# Reading a minibinder's interface with acylphosphatase

The target is acylphosphatase from Yersinia enterocolitica serotype O:8 / biotype 1B, a small enzyme that hydrolyzes acyl phosphates. The site lies across several of its beta strands and their adjoining loops, and the binder is a 75-residue miniprotein.

Target sequence: MAKVCIAAYVYGVVQGVGFRYSTQRQALALGVTGYARNCDDGSVEVVAYGEQQAVEQLMEWIKQGGPRGARVDRLLTEPYPATPFETFKIRY

Starting binder sequence: SEVARYRLKFLDVLEELEKNGVELESFKRSPEFFEAYLKSKKTGKIEVIRVPNTEGAYKLIYEKARELLKKVRAQ

Co-folded model of the target and the binder:
């Protein structure tokens, strides 16, 4: 069972709209651990660890716009050092 | 930050590459290197941009991706 870990940088209307909370709920439902954090440039950093298919499903949900009220304009993903997080947290 | 600035610059170049039939297939990262695998949709050929895995990686990836874009546009 191969686990993957990625960092996603999400641009658009993604801060102040419940995006991190909704991402956490989606991640927990998919068995994905990691965190979501607001960045100073207005983006949200999502670090995701889990089964490849589950992580891909989380990224697809984000790409489709995330929760109602958010707008995802651009998404960039990159590999993250393999870090087995215990849960999915919101970071400040 | 400078990393975030060049990440956005790389995204800009990537959008132009996509208009010219070249897409980012994957990134790979090791302790030593950060690598972008860019695939031509027309030929299936993969170009690899490999840079040191440092704070300046996105600046170098952006610069090399710009060079690739110039070559693709000249075809």
């Amino acid at each position: 069972m191969a686990k993957v870990c990625i960092a996603a940088y999400v641009y658009g209307v993604v801060q102040g709209v419940g995006f991190r909370y909704s991402t956490q709920r989606q991640a927990l439902a998919l068995g994905v651990t990691g965190y979501a954090r607001n960045c100073d440039d207005g983006s949200v950093e999502v670090v995701a660890y889990g089964e490849q298919q589950a992580v891909e499903q989380l990224m697809e949900w984000i790409k489709q716009g995330g929760p109602r009220g958010a707008r995802v304009d651009r998404l960039l993903t990159e590999p993250y050092p393999a870090t087995p997080f215990e849960t999915f947290k919101i970071r400040y | 930050s400078e990393v975030a600035r060049y990440r956005l610059k790389f995204l800009d170049v990537l959008e132009e590459l996509e208009k010219n039939g070249v897409e980012l297939e994957s990134f790979k990262r090791s302790p030593e290197f950060f690598e972008a695998y860019l695939k031509s949709k027309k030929t299936g050929k993969i170009e690899v941009i490999r840079v040191p895995n440092t704070e300046g990686a996105y600046k170098l990836i952006y610069e090399k991706a710009r060079e690739l874009l110039k070559k693709v546009r000249a075809q």

On the target's strands, Y9, Y11 and L76 offer aromatic and aliphatic surface, alongside positive R74, negative E78 and the ring of P79. A nearby target loop carries the acidic pair D40 and D41.

All structures and changes in binding described here are computed, not measured. Each variant is made from, and compared with, the template, meaning the best design so far. Mutations are always in the binder.

## The first helix and first strand

What follows from R to S at position 7, in the first helix, together with F to Y at position 27, in the first strand?

The pair is predicted to be deleterious. In the template, binder R7 rests against target Y9 and L76, and binder F27 against target E78 and P79. Serine gives up most of arginine's reach, while tyrosine adds a hydroxyl to accommodate. The variant cannot be placed reliably on the target, and either mutation could be responsible.

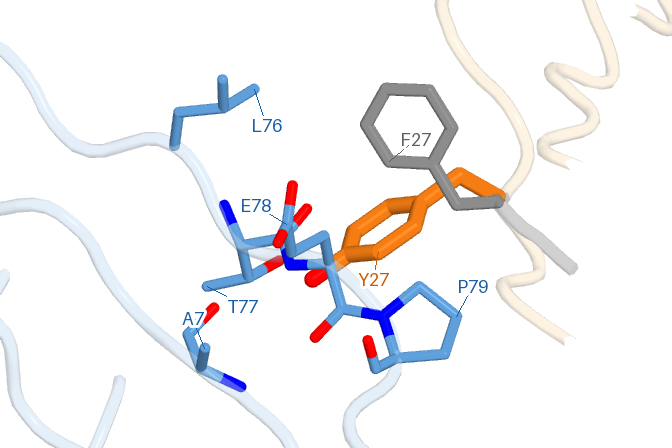
F to Y at position 27, overlaid on the template's pose near target L76, E78 and P79, with the old side chain gray, the new one orange and target residues blue. These views use one predicted model apiece and draw its polar contacts as dashes; the discussion ignores those that don't recur across predictions.

What if F to Y at position 27 comes with L to I at position 8 instead?

This variant is also less likely to bind, by the model, and its placement is uncertain. Binder L8 lies against target Y11, a fit that isoleucine's earlier branching could disturb. Suspicion falls on the tyrosine shared by both variants, but it is never tested alone.

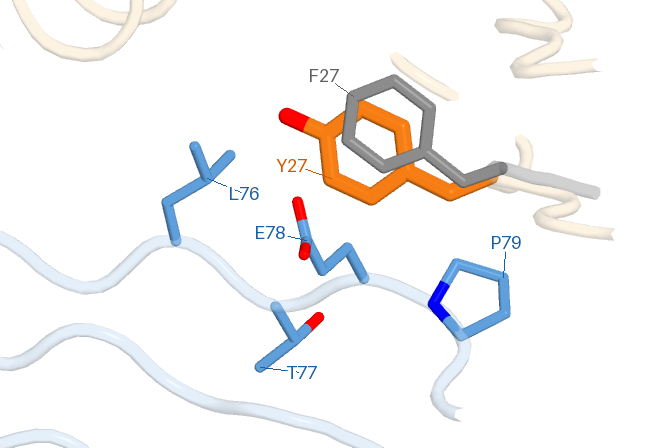
F to Y at position 27, overlaid on the template's pose beside target L76, T77, E78 and P79.

How does L to V at position 11, in the first helix, fare by itself?

It is predicted to be strongly beneficial, and the variant becomes the template. Valine touches the same target residues as leucine: Y11, R74 and L76. The differences appear elsewhere. Binder S1 gains a backbone hydrogen bond to target D40, binder A4 meets target D41, and target R74 exchanges its salt bridges with binder D12 and E15 for one with binder E18. The shorter side chain plausibly lets the whole helix settle differently against the sheet.

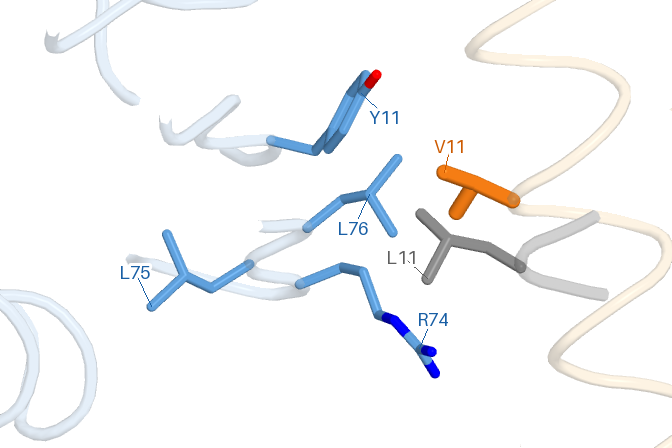
L to V at position 11, among target Y11, R74 and L76.

## Around target L76 and E78

What is the effect of Y to F at position 58, in the second helix?

The mutation is computed to be highly unfavorable. Binder Y58 lies against target L76 and E78 and forms a hydrogen bond with the latter. Phenylalanine keeps the ring and lacks only the hydroxyl, yet no dependable complex emerges. This suggests that the hydrogen bond is an important anchor.

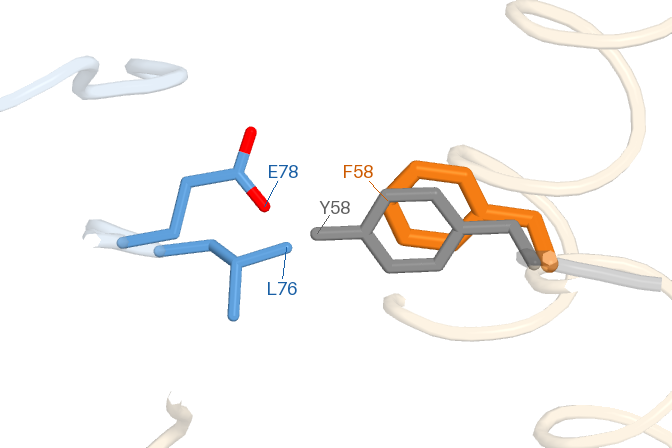
Y to F at position 58, beside target L76 and E78.

How does the design respond to F to Q at position 10 with K to N at position 28?

It becomes much less likely to bind, by the model, with no clear docking arrangement. Binder F10, in the first helix, covers part of target L76, whereas binder K28, in the first strand, only grazes target P79. Replacing a nonpolar ring with a polar amide beside leucine seems the likelier cause, though the two effects are not separated.

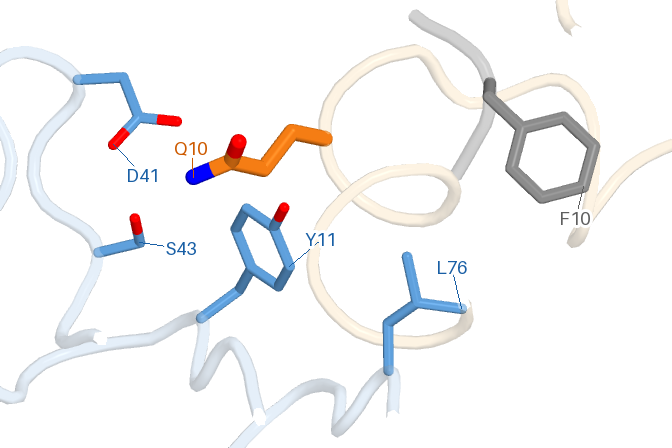
F to Q at position 10, overlaid on the template's pose with target Y11, D41 and L76.

What about V to E at position 11 with K to G at position 28?

These mutations are predicted to be severely deleterious, and the complex is left uncertain. Glutamate might seem a partner for target R74, but binder V11 also sits against target Y11 and L76, where burying a charge would probably be costly. Glycine removes little contact at position 28 but may loosen the strand.

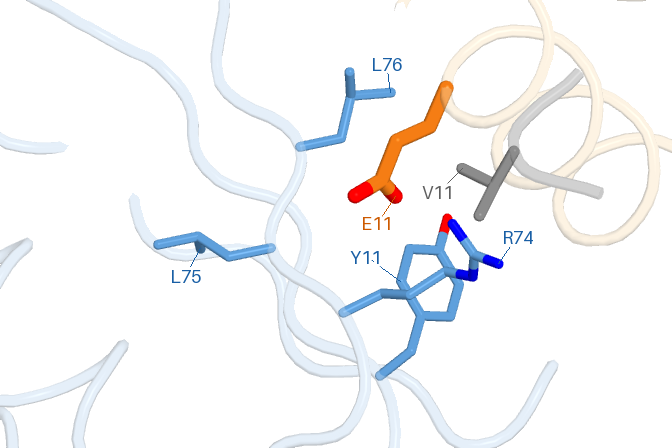
V to E at position 11, near target Y11, R74 and L76.

What comes of F to Y at position 34, in the second strand, plus Y to V at position 58?

The combination is computed to be very unfavorable. Both original rings lean on target E78, and the variant has no trustworthy placement. Valine can supply neither the hydrogen bond nor the broad surface of binder Y58. That fits the earlier phenylalanine result, although position 34 may contribute too.

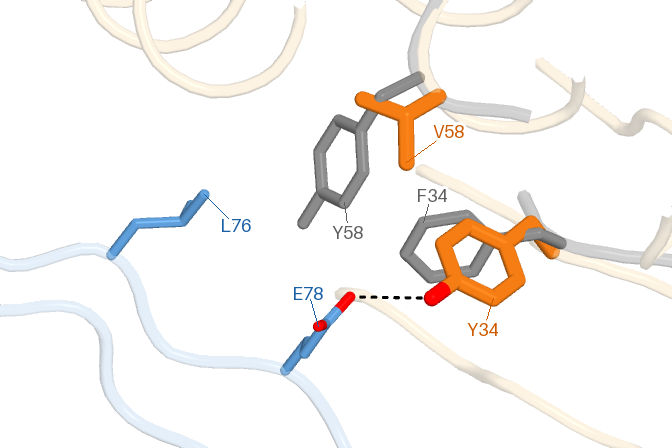
Y to V at position 58 and F to Y at position 34, with target L76 and E78.

## The first helix, from the acidic loop to target R74

What happens with A to V at position 4 and V to L at position 11?

By the model, this variant is far less likely to bind, and its contacts cannot be assigned. Binder A4 sits against target D41, where valine adds bulk. Restoring leucine beside target Y11, R74 and L76 reverses the earlier large gain, which may be explanation enough.

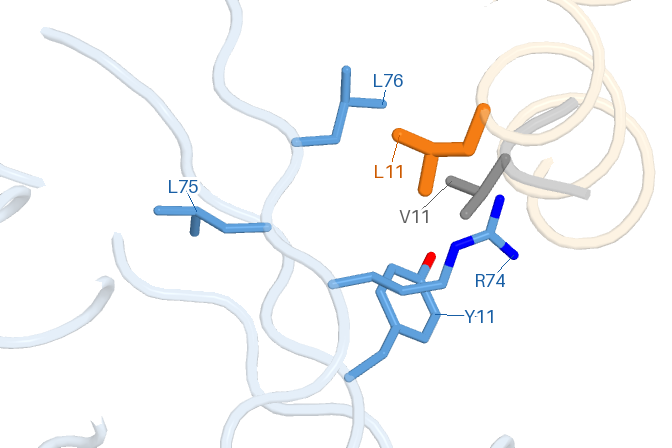
V to L at position 11, facing target Y11, R74 and L76.

How do A to D at position 4 and N to R at position 20, both in the first helix, compare with the template?

Together they are predicted to be beneficial, and both are carried forward. The local contacts do not explain why. Binder D4 replaces alanine's packing with a negative charge close to target D41, normally a repulsive arrangement, and position 20 has no lasting target contact before or after. Binder R7 does gain a salt bridge to target E78, but neither mutation can take individual credit.

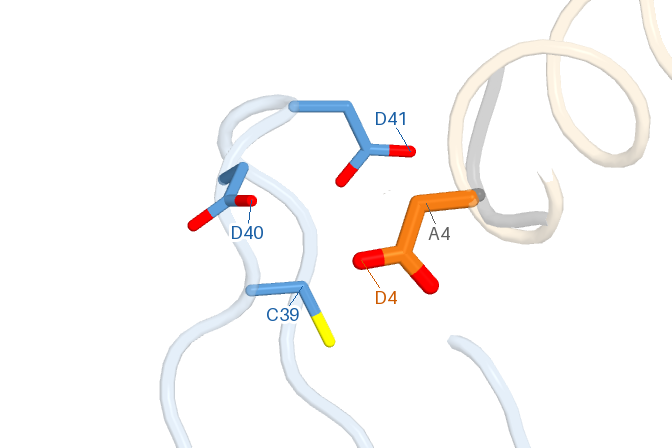
A to D at position 4, next to target C39, D40 and D41.

What results from L to V at position 8, E to R at position 15 and L to A at position 24?

The trio is computed to be strongly unfavorable, yielding no convincing complex. Shortening binder L8 may weaken its packing on target Y11. Binder E15 only brushes target R74, but arginine there would bring two positive charges together. Binder L24, in the first strand, hardly reaches target L76, so any cost of alanine might lie within the binder's own fold.

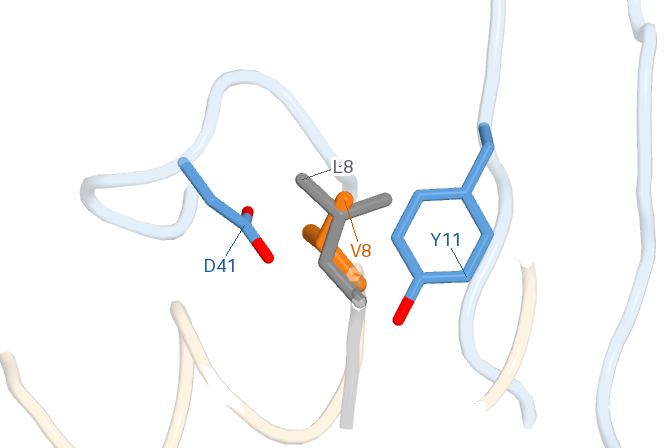
L to V at position 8, with target Y11 and D41.

Where do V to I at position 11 and E to Q at position 15 leave the design?

It is much less likely to bind, by the model. The contacts offer little explanation: isoleucine still meets target Y11, R74 and L76, and glutamine skims target R74 as glutamate does. Since leucine also does worse than valine, room at position 11 may be tight, though the lost charge at position 15 could matter as well.

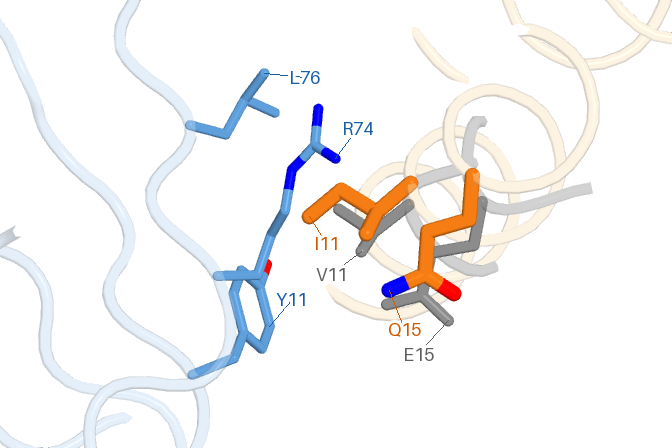
V to I at position 11 and E to Q at position 15, beside target Y11, R74 and L76.

What do E to F at position 18 and F to Y at position 34 do together?

They are predicted to be highly deleterious, and the binder's position becomes uncertain. Phenylalanine cannot keep the salt bridge from binder E18 to target R74, while tyrosine adds a hydroxyl to a ring lying against target E78. Both variants containing binder Y34 fare badly, but each also removes a polar contact elsewhere.

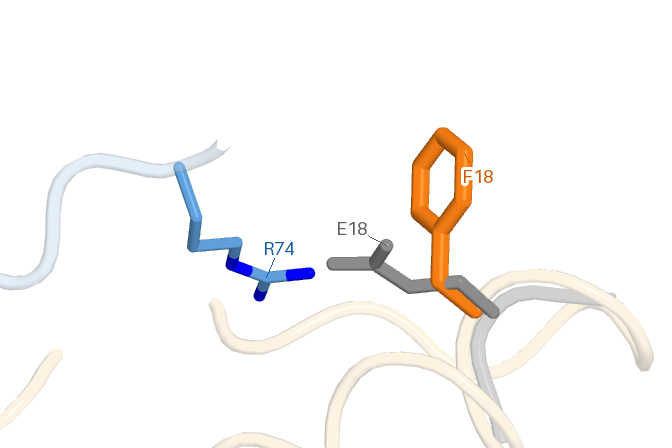
E to F at position 18, overlaid on the template's pose near target R74.

## The charged flanks and the rim

What is the outcome of E to D at position 15, F to M at position 27 and F to R at position 34?

This set is computed to be favorable and becomes the template. Binder D15, though shorter than glutamate, turns a glancing contact with target R74 into packing and a salt bridge. Binder R34 replaces ring packing on target E78 with a salt bridge, while binder R7 and R29 lose theirs to that residue. Binder M27 retains contact with target L76 and E78 but lets go of P79. Binder F10 also gains packing on target L76, and binder R29 on target P81. Better placed charge pairs may account for the gain, but no mutation is isolated.

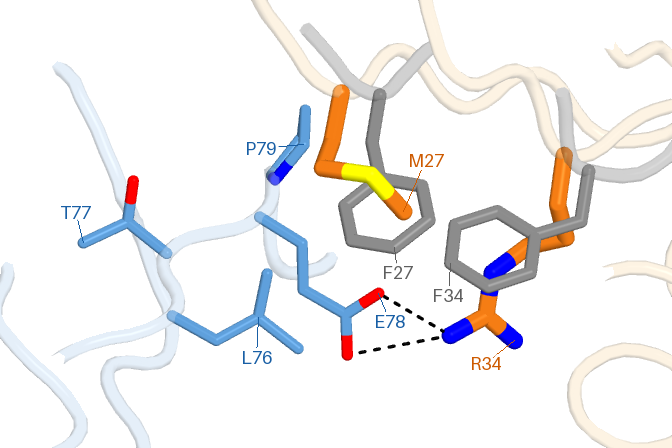
F to M at position 27 and F to R at position 34, along target L76, T77, E78 and P79.

How does S to R at position 1, at the chain's tip, fare with F to M at position 10?

The variant is less likely to bind, by the model. Binder R1 makes a backbone hydrogen bond to target D40, which serine scarcely reaches. Binder D4 shifts from target D41 to D40, gaining packing and a hydrogen bond to its backbone but still facing a like charge. Meanwhile, binder M10 keeps little of phenylalanine's contact with target L76, and binder Y58 loses its packing there. Covering that leucine may matter more than extra loop contacts.

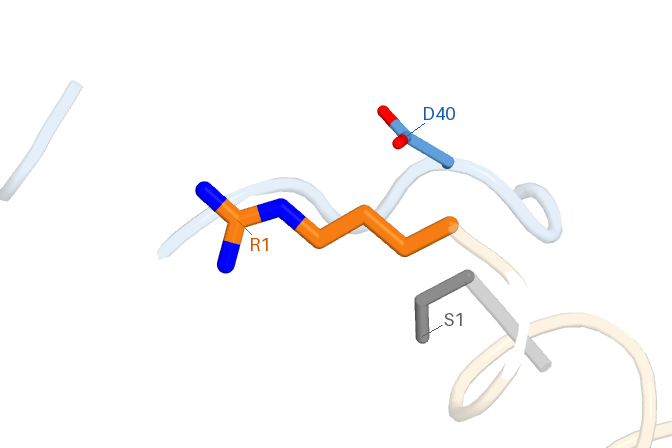
S to R at position 1, beside target D40.

What changes with D to N at position 12, in the first helix, and L to V at position 24?

The pair is predicted to be neutral and is not kept. In the current template, binder D12 again forms a salt bridge with target R74, which asparagine loses. Position 24 trades a faint contact with target L76 for one with R74. The bridge appears dispensable, perhaps because binder D15 and E18 already serve that arginine.

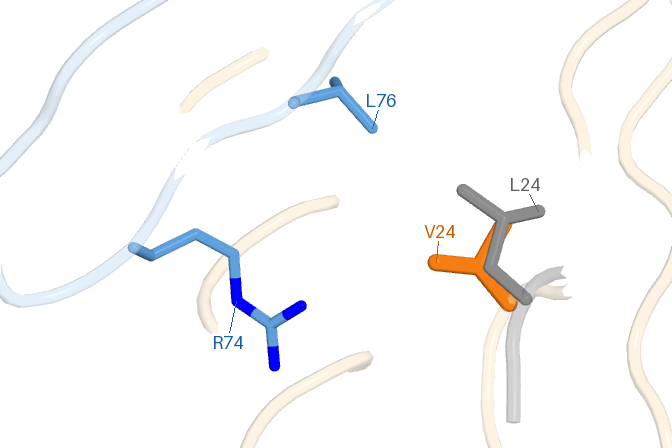
L to V at position 24, near target R74 and L76.

And D to R at position 12, with I to L at position 61 in the second helix?

These mutations are predicted to be beneficial, and both enter the template. Binder R12 gives up the bridge to target R74 without finding a stable partner, and neither residue at position 61 holds a target contact. Elsewhere, binder M27 gains packing on target T77, and binder D4 loses its close like-charge approach to target D41. The benefit may therefore be indirect, and could come from either mutation.

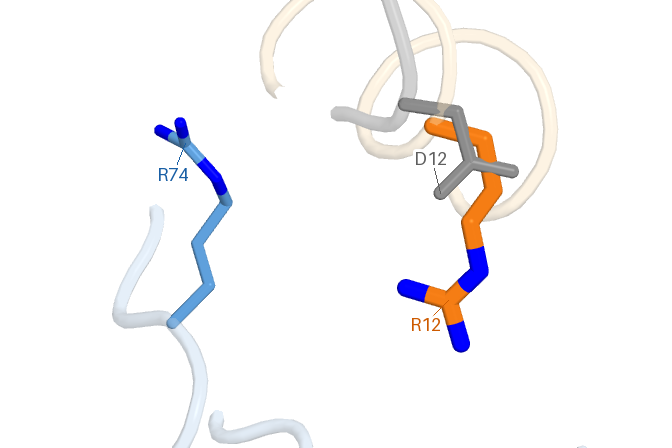
D to R at position 12, with target R74.

What is the effect of K to V at position 39, in the second strand, and E to P at position 55, in a loop?

The variant is about as likely to bind, by the model, so the template stays. Neither position engages the target consistently before or after, which probably explains why such different chemistry is tolerated.

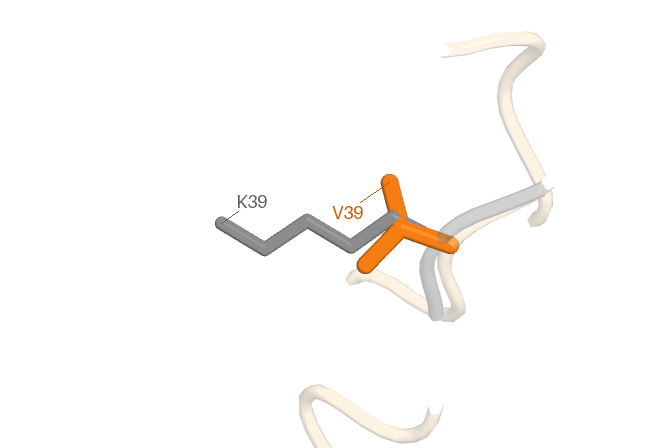
K to V at position 39, with no target residue near enough to draw.

What follows from D to Y at position 4 and R to F at position 7?

The pair is computed to be very unfavorable, with no reliable bound arrangement. Binder D4 lightly touches target C39, D40 and D41, and a large ring might crowd them. Binder R7 lies along target Y9 and L76, where rigid phenylalanine may not reproduce the fit of a long, flexible chain.

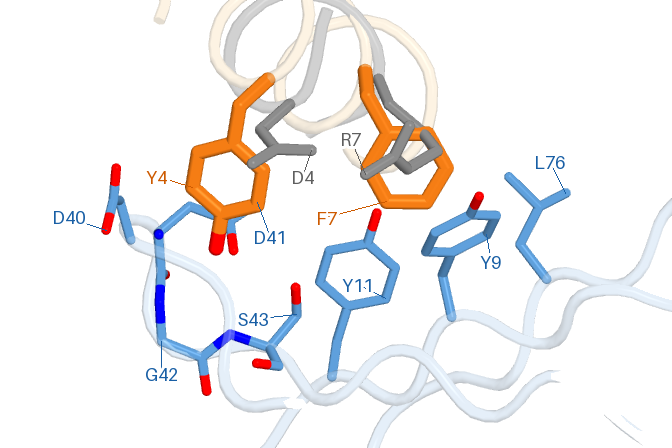
R to F at position 7 and D to Y at position 4, overlaid on the template's pose near target Y9, D40, D41 and L76.

## The whole interface

The best design carries D4, V11, R12, D15, R20, M27, R34 and L61. By the model, it is far more likely to bind than the starting design, and its interface is predicted with confidence.

Final binder sequence: SEVDRYRLKFVRVLDELEKRGVELESMKRSPEFREAYLKSKKTGKIEVIRVPNTEGAYKLLYEKARELLKKVRAQ

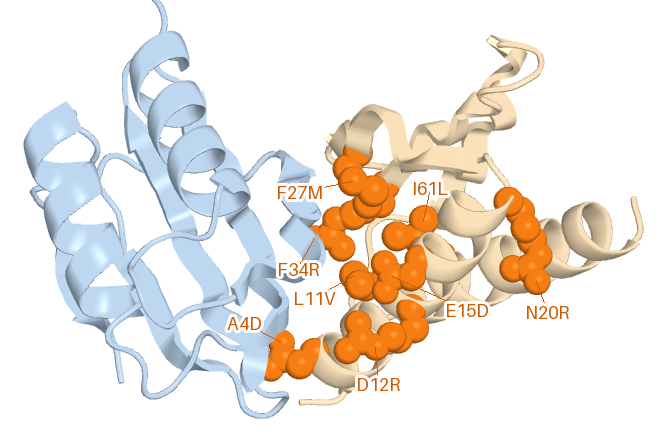
The final complex, with the target pale blue, the binder pale orange and side chains that differ from the start as orange spheres.

The predictions favor a compact nonpolar side chain at binder position 11, against target Y11, R74 and L76. Valine there is the only gain traced to a single mutation. Around it, binder R7, L8, F10 and M27 supply long or nonpolar side chains that cover target Y9, Y11 and L76, while binder R29 reaches target P79 and P81.

On the flanks, the predictions favor complementary partners: acidic binder D15 and E18 for target R74, and basic binder R34 plus the hydroxyl of binder Y58 for target E78. They argue against removing that hydroxyl or enlarging position 11. With less certainty, because the mutations come in combinations, they also disfavor a charge at position 11, losing the ring at 10 or the acid at 18, replacing R7 or L8, and placing tyrosine at 27 or 34.